User: What surface does this binder cover on its target, immunity protein 10 of a Lysobacter polymorphic toxin system?

Target: MKTYPIEEVHSGEDDCLWVSLGFVSESDPLDVLHIVCAYEVEPQDREHGMDAIYLERDDQSRGGYGGAQRILVDERAVEVRLNEAGRALLEFEDSLCLLWPAELAGKAEALRILGRMRECESGRAIELA

Starting binder: NRLEEKLLFVGSRKLYDRFIITFEEIMEKIDDDDDDDDEIEELIEELIELFIRIVDVYLRRRLKYLARKEDRR

This is the structural model for those sequences.
């Protein structure tokens, strides 16, 4: 498990629910994890494995569905447990734990949106502690 | 913010994936002379709808981004 402080957070709810968590990694001082959830699942989505949380590291070249075994969310951290596919897609050797700093603009909204993802079929990997 | 321009494209991957899947299906059916023309036309209509959604999401985010920059100027 690799642990990083969250440097900045952004979130939104438009065509989908999304939360983007900025951190400093060994390879990138402006690294970012995007956690994305569709509101609804369509039959084509299931056929192509797009009925799960989408994770993306930085841009679409390192992203995919179903890489999160579990995403545990609480007031201290967003813990992303990656399965083998998720580690390959994101080019991480291990799972990640992203820590909330004591004060961070946007934290409350991001937590609300992560809670909204839990209500969606595609968001089943998210657990609120 | 440092990540703001990256946020314009967050989550668009699903729409892009559906667009590519639909496009590839059309190309396969065109190459196969046995396929129904009505089915191909229905897929083309779906492709156009996906393109409109992609543009709509991008433009709505871009307008919101520009409005926030104007407030901060």
């Amino acid at each position: 498990m690799k642990t990083y402080p969250i440097e900045e957070v952004h979130s939104g709810e438009d065509d989908c629910l999304w939360v983007s968590l900025g951190f400093v990694s060994e390879s990138d001082p402006l690294d970012v994890l995007h956690i994305v959830c569709a509101y609804e699942v369509e039959p084509q989505d299931r056929e192509h494995g797009m009925d799960a949380i989408y994770l993306e590291r930085d841009d679409q070249s390192r992203g995919g569905y179903g890489g999160a075994q579990r995403i545990l969310v609480d007031e201290r951290a967003v813990e992303v447990r990656l399965n083998e596919a998720g580690r390959a897609l994101l080019e991480f050797e291990d799972s990640l734990c992203l820590l909330w700093p004591a004060e961070l603009a946007g934290k409350a909204e991001a937590l609300r949106i992560l809670g909204r993802m839990r209500e969606c079929e595609s968001g089943r990997a998210i657990e609120l502690a | 913010n440092r990540l703001e321009e990256k946020l314009l494209f967050v989550g668009s991957r699903k729409l892009y994936d559906r667009f590519i899947i639909t496009f590839e299906e059309i190309m396969e059916k065109i190459d196969d002379d046995d396929d129904d023309d009505d089915e191909i036309e229905e897929l083309i209509e779906e492709l156009i709808e996906l393109f409109i959604r992609i543009v709509d999401v991008y433009l709505r985010r871009r307008l919101k981004y520009l409005a926030r920059k104007e407030d901060r100027r």

Model: It covers a stretch of strands, their neighbouring loops and a helical edge, where acidic side chains mingle with hydrophobic ones. The 73-residue minibinder lays its first helix across this surface, while its second reaches an acidic loop. All structures and binding changes here are computed predictions, not measurements.

User: Does the Leu15His variant bind more tightly than the starting design?

Model: No, predicted binding is essentially unchanged. In the first helix, Leu15 only grazes target Asp15, whereas histidine rests against it and forms a hydrogen bond. However, binder Arg53 loses its salt bridge to that aspartate, which may cancel the gain. Leucine stays.

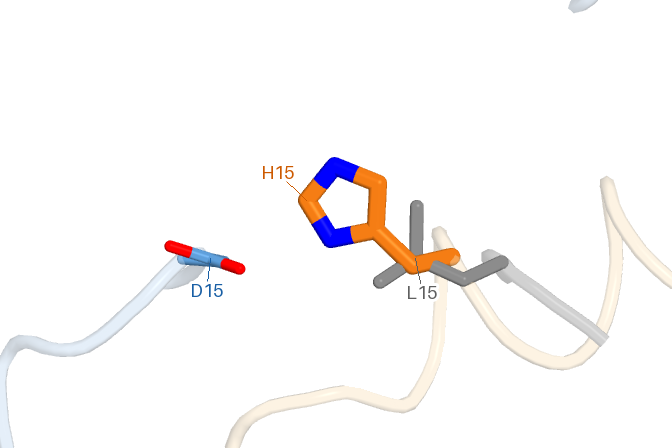
Leu15His beside target Asp15, with the old side chain gray, the new one orange and target residues blue. Here and below, any dashes link polar atoms that lie close in one sampled model; the text goes by what most predictions agree on, which may be fewer bonds.

User: Val10Ser would impair recognition of the target. True?

Model: True, predicted recognition is impaired. Binder Val10 sits against Trp18 and His34 on the target's strands, and small, polar serine probably covers those rings poorly. The variant has no reliable placement and is dropped.

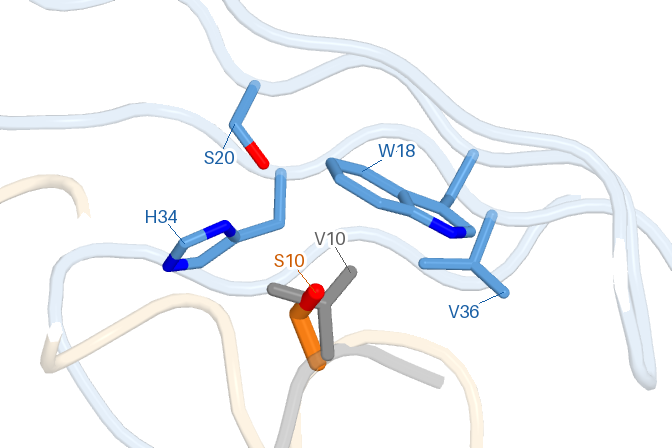
Val10Ser near target Trp18, His34 and Val36.

User: Does Asp17Trp strengthen binding?

Model: No, modelled binding gets weaker. Farther along the first helix, Asp17 touches target Met50. Tryptophan may be too bulky here, though its position is too uncertain to tell. The starting design remains the running best.

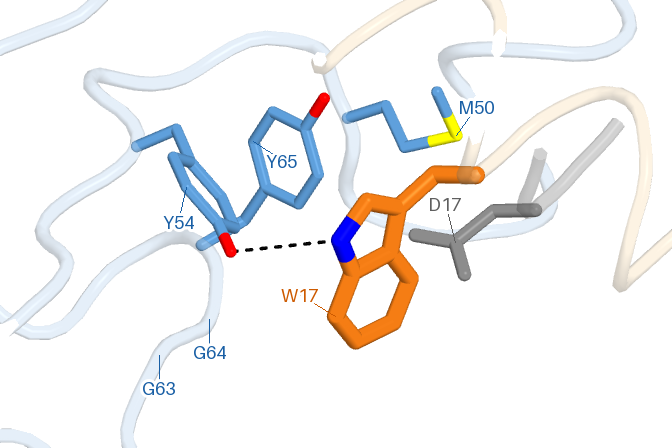
Asp17Trp near target Met50, Tyr54 and Tyr65.

User: With Val10Ile, Ile21Ala and Glu46Lys together, does the binder hold more tightly?

Model: Yes, it is predicted to bind far more tightly. Ile10 keeps target Trp18 and His34 and also reaches Val36. Ala21 retains target His48 and adds Gln44. In the second helix, Glu46 hardly meets target Gln44, but Lys46 hydrogen-bonds to it and pairs with target Glu42. Fuller packing and complementary charge plausibly help, although this trial cannot divide the credit. All three swaps carry forward.

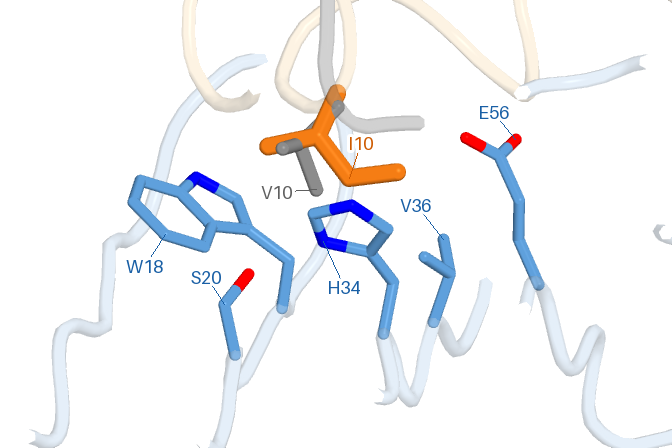
Val10Ile among target Trp18, His34 and Val36.

User: Leu3Trp would impair recognition. Is that true?

Model: Not true; predicted recognition stays steady. At the start of the first helix, Leu3 touches target Glu8, His10, Leu30 and Val32. Tryptophan leaves His10 but adds target Glu7, Gly22, Phe23 and a hydrogen bond to the Asp31 backbone. Meanwhile binder Leu7 loses target Trp18, perhaps offsetting those gains. The running best is unchanged.

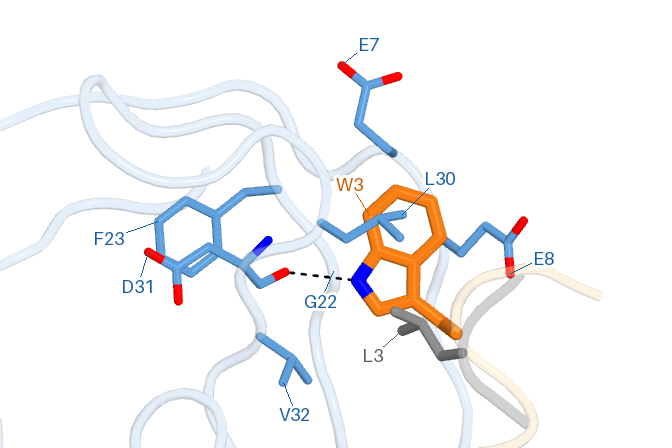
Leu3Trp near target Glu8, Gly22, Phe23 and Asp31.

User: Does Leu7Thr strengthen binding?

Model: Yes, it strengthens predicted binding. Leu7 lies against target His10 and Trp18, and the smaller threonine keeps just Trp18. Binder Asn1 gains a hydrogen bond to target Glu8 and Leu3 reaches target Gly22, although packing against target Val36 is lost. Less bulk may let the start of the helix settle better. Thr7 is kept.

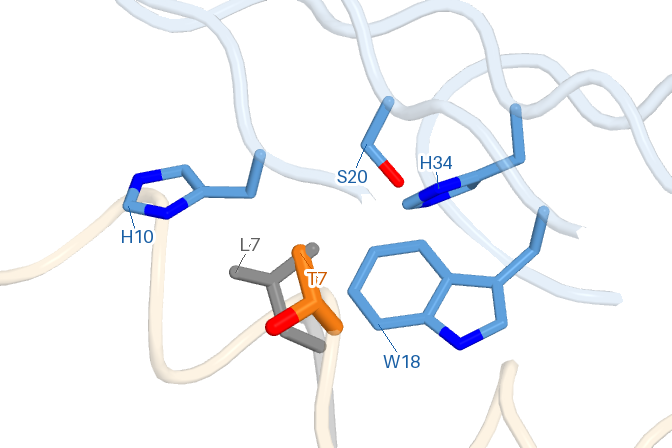
Leu7Thr beside target His10 and Trp18.

User: Does a variant with Lys6Arg, Asp17Val and Arg18Ser bind more tightly than the running best?

Model: No; computed binding is far weaker. In the running best, Lys6 forms salt bridges with target Asp28 and Asp58, Asp17 hydrogen-bonds to target Tyr65, and Arg18 pairs with target Glu42 and Asp45. Valine cannot make that hydrogen bond and serine has no charge, which may matter. The variant cannot be placed reliably, and no single swap can be blamed. None is kept.

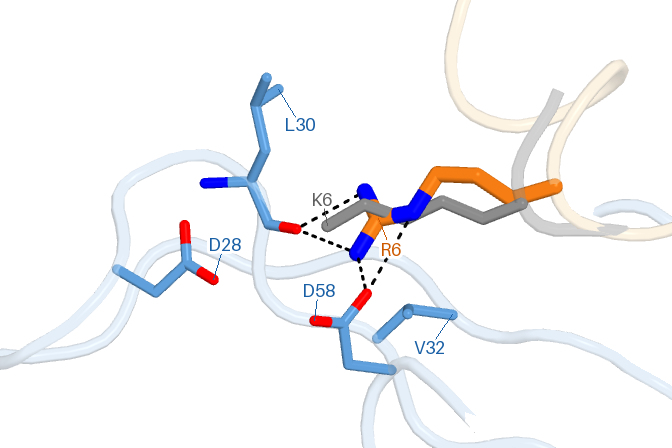
Lys6Arg near target Asp28, Leu30 and Asp58.

User: With Thr7 now in the binder, Leu3Trp would impair recognition. True?

Model: Not true; recognition is expected to improve. Tryptophan again trades target His10 for Glu7, Phe23 and the Asp31 backbone, and it picks up target Leu30. This time binder Arg2 and Trp3 also make backbone hydrogen bonds with target Glu8. Threonine, one helical turn away, may allow a fit that leucine hinders, so a swap's value can depend on its neighbours. Trp3 joins the running best.

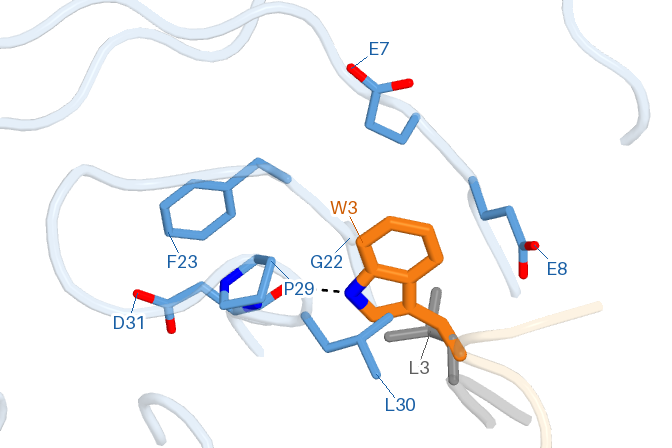
Leu3Trp among target Glu7, Glu8, Phe23 and Leu30.

User: Does Lys6Val strengthen binding?

Model: No, predicted binding gets much weaker. Lys6 pairs with target Asp58 and hydrogen-bonds to the target's Leu30 backbone. Short, uncharged valine does neither and merely brushes target His34, which probably explains the loss. Lysine stays.

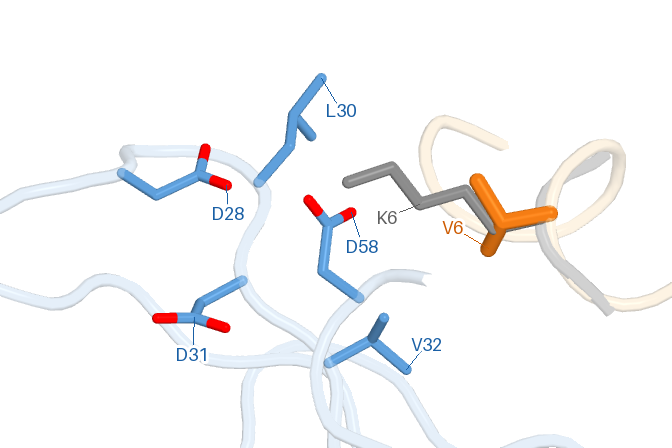
Lys6Val near target Leu30, Val32 and Asp58.

User: Does the Thr22Ser variant bind more tightly?

Model: No; modelled binding is weaker. Both side chains hydrogen-bond to Gln44 on the target's helical edge, so the local contact does not explain it. The binder's distant tip loses its backbone bonds to target Glu8, possibly reflecting a shift of the helix. Threonine stays.

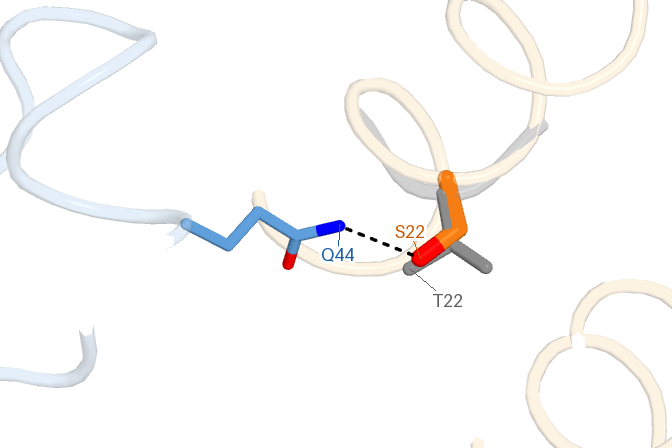
Thr22Ser beside target Gln44.

User: Glu4Ile, Arg13Leu and Asp17Met together would impair recognition. True?

Model: True, predicted recognition is severely impaired. Beforehand, Glu4 touches target His10 and Asp17 bonds to target Tyr65. Arg13 lies against target Val36 and Tyr54, pairs with Glu56 and hydrogen-bonds to Gln60. Hydrophobic replacements cannot supply those polar links, a likely cause, but the variant has no dependable pose and the swaps are not separated. All are discarded.

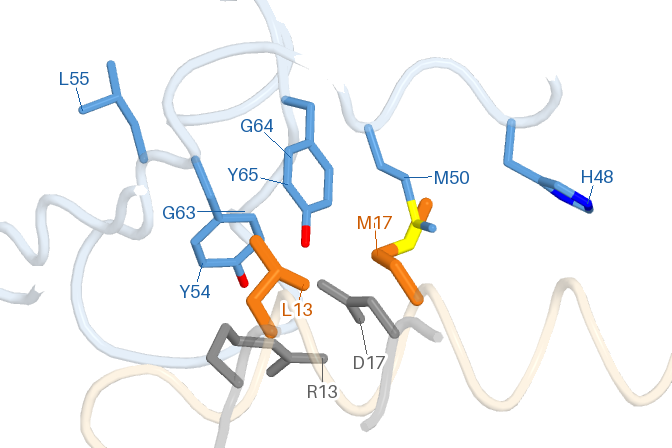
Arg13Leu and Asp17Met, laid onto the earlier design's pose, near target Met50, Tyr54 and Tyr65.

User: Does Trp3Gln strengthen binding?

Model: No, binding is expected to weaken. Glutamine keeps the bond to the target's Asp31 backbone but loses target Glu7, Phe23 and Val32, along with the backbone bond to Glu8. The broad ring seems to offer packing that a slim polar chain cannot. Tryptophan stays.

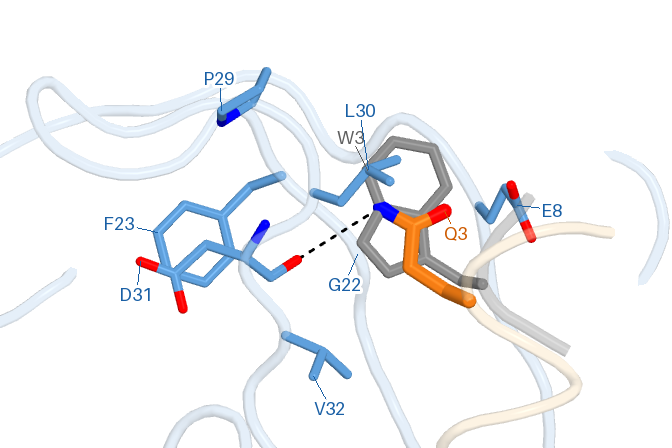
Trp3Gln near target Glu8, Phe23, Asp31 and Val32.

User: Do Lys6Arg, Ala21Leu and Arg61Lys together give tighter binding than the running best?

Model: No; predicted binding is far weaker. Arg6 keeps lysine's partners and adds target Asp28, while Leu21 adds target Met50. In the second helix, Lys61 preserves the salt bridge to target Asp14 but loses arginine's contact with target Trp18. Binder Glu25 also loses its bond to target Gln44. These mixed changes do not readily explain so large a drop, and the set is rejected.

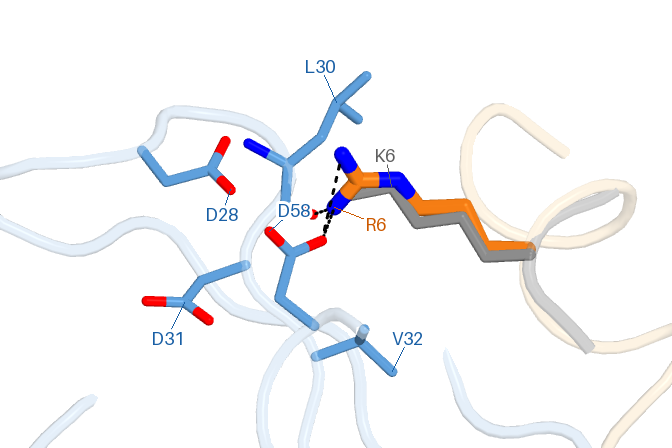
Lys6Arg beside target Asp28, Leu30 and Asp58.

User: Would it be true to say that Arg18Lys impairs recognition?

Model: Yes, computed recognition is impaired. Lysine still pairs with target Glu42 and Asp45 and gains a bond to Gln44, but it loses arginine's packing against Glu42 and its hydrogen bond to the target's Glu40 backbone. Arginine's broad, branched tip apparently contributes more than charge. Arg18 stays.

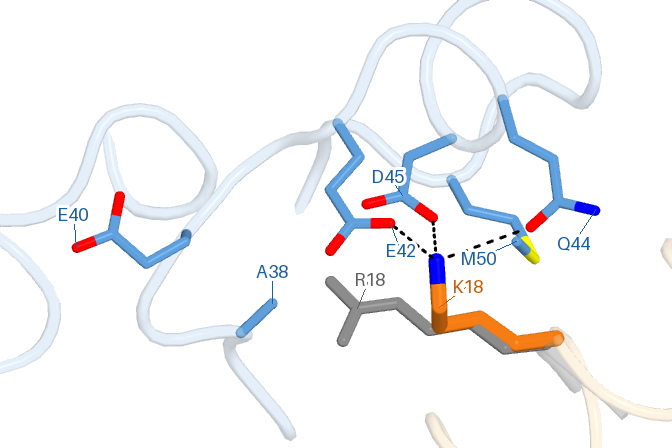
Arg18Lys among target Glu40, Glu42, Gln44 and Asp45.

User: Do Glu4Lys, Lys14Ala and Glu25Arg strengthen binding?

Model: No, modelled binding gets much weaker. Position 4 still touches target His10. Lys14 rests against target Cys16, Ala38 and Tyr65, pairs with Asp45 and bonds to the Met50 backbone, while alanine scarcely reaches the surface. Arg25 turns a like-charge encounter with target Glu47 into a salt bridge but gives up bonds to target Gln44 and His48. Losing Lys14 is a plausible cause, though it is not isolated. None carries forward.

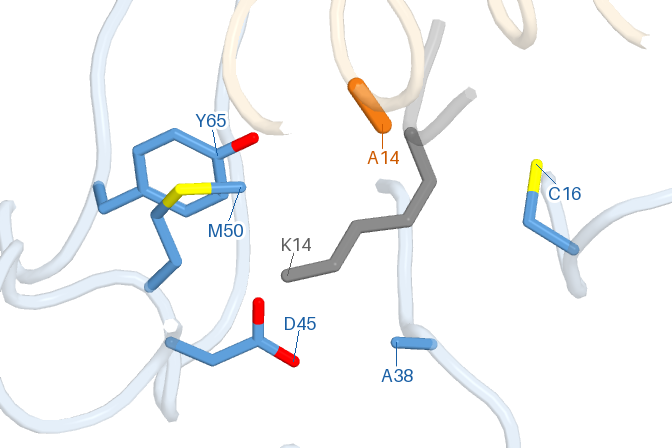
Lys14Ala near target Cys16, Ala38, Asp45 and Tyr65.

User: Does the Ile10Val variant bind more tightly?

Model: No; predicted binding is far weaker. Both residues touch target Trp18 and His34, so the local partners do not explain the gap. With valine, the binder's tip loses its backbone bonds to target Glu8, while binder Ser12 and Arg13 gain contacts with target Gln60. Isoleucine's extra carbon may set how the helix sits, consistent with serine also faring worse than valine. Ile10 stays.

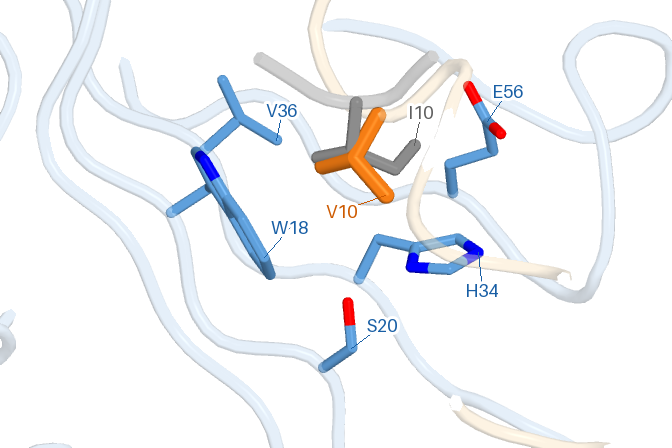
Ile10Val beside target Trp18, His34 and Val36.

User: Which design is best overall?

Model: The one carrying Leu3Trp, Leu7Thr, Val10Ile, Ile21Ala and Glu46Lys. It is predicted to bind far better than the start, with a confidently modelled interface.

Final binder: NRWEEKTLFIGSRKLYDRFIATFEEIMEKIDDDDDDDDEIEELIEKLIELFIRIVDVYLRRRLKYLARKEDRR

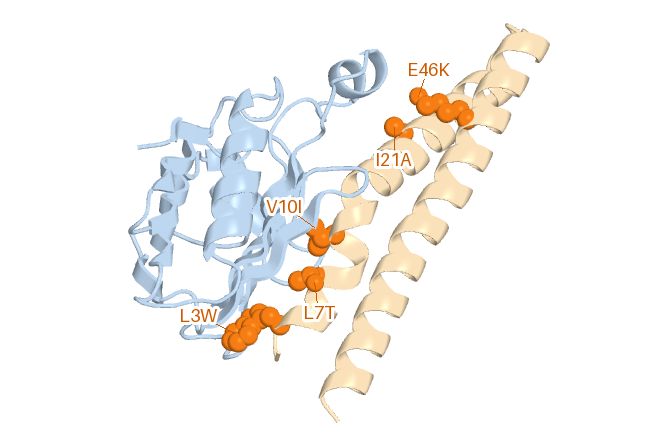
The final complex, with the target pale blue, the binder pale orange and side chains that differ from the start as orange spheres.

User: What does this target want from a binder?

Model: The predictions favor a helix fitted closely to the target's strands, with isoleucine at binder position 10 over target Trp18 and His34, compact threonine at 7 and, alongside that threonine, tryptophan at 3. Around this patch they favor positive side chains facing target acids: Lys6 at Asp58, and Arg18 at Glu42 and Asp45. Threonine is preferred to serine at binder position 22.

Binder Arg13, Lys14, Lys46 and Arg61 also pair with acids, and small Ala21 fits the helical edge, but their support comes only from combined swaps. The predictions argue against shrinking positions 3 or 10, stripping the positive charges, or putting a bulky hydrophobic residue in place of Asp17. Even conservative swaps can weaken predicted binding, and added contacts alone do not guarantee a gain.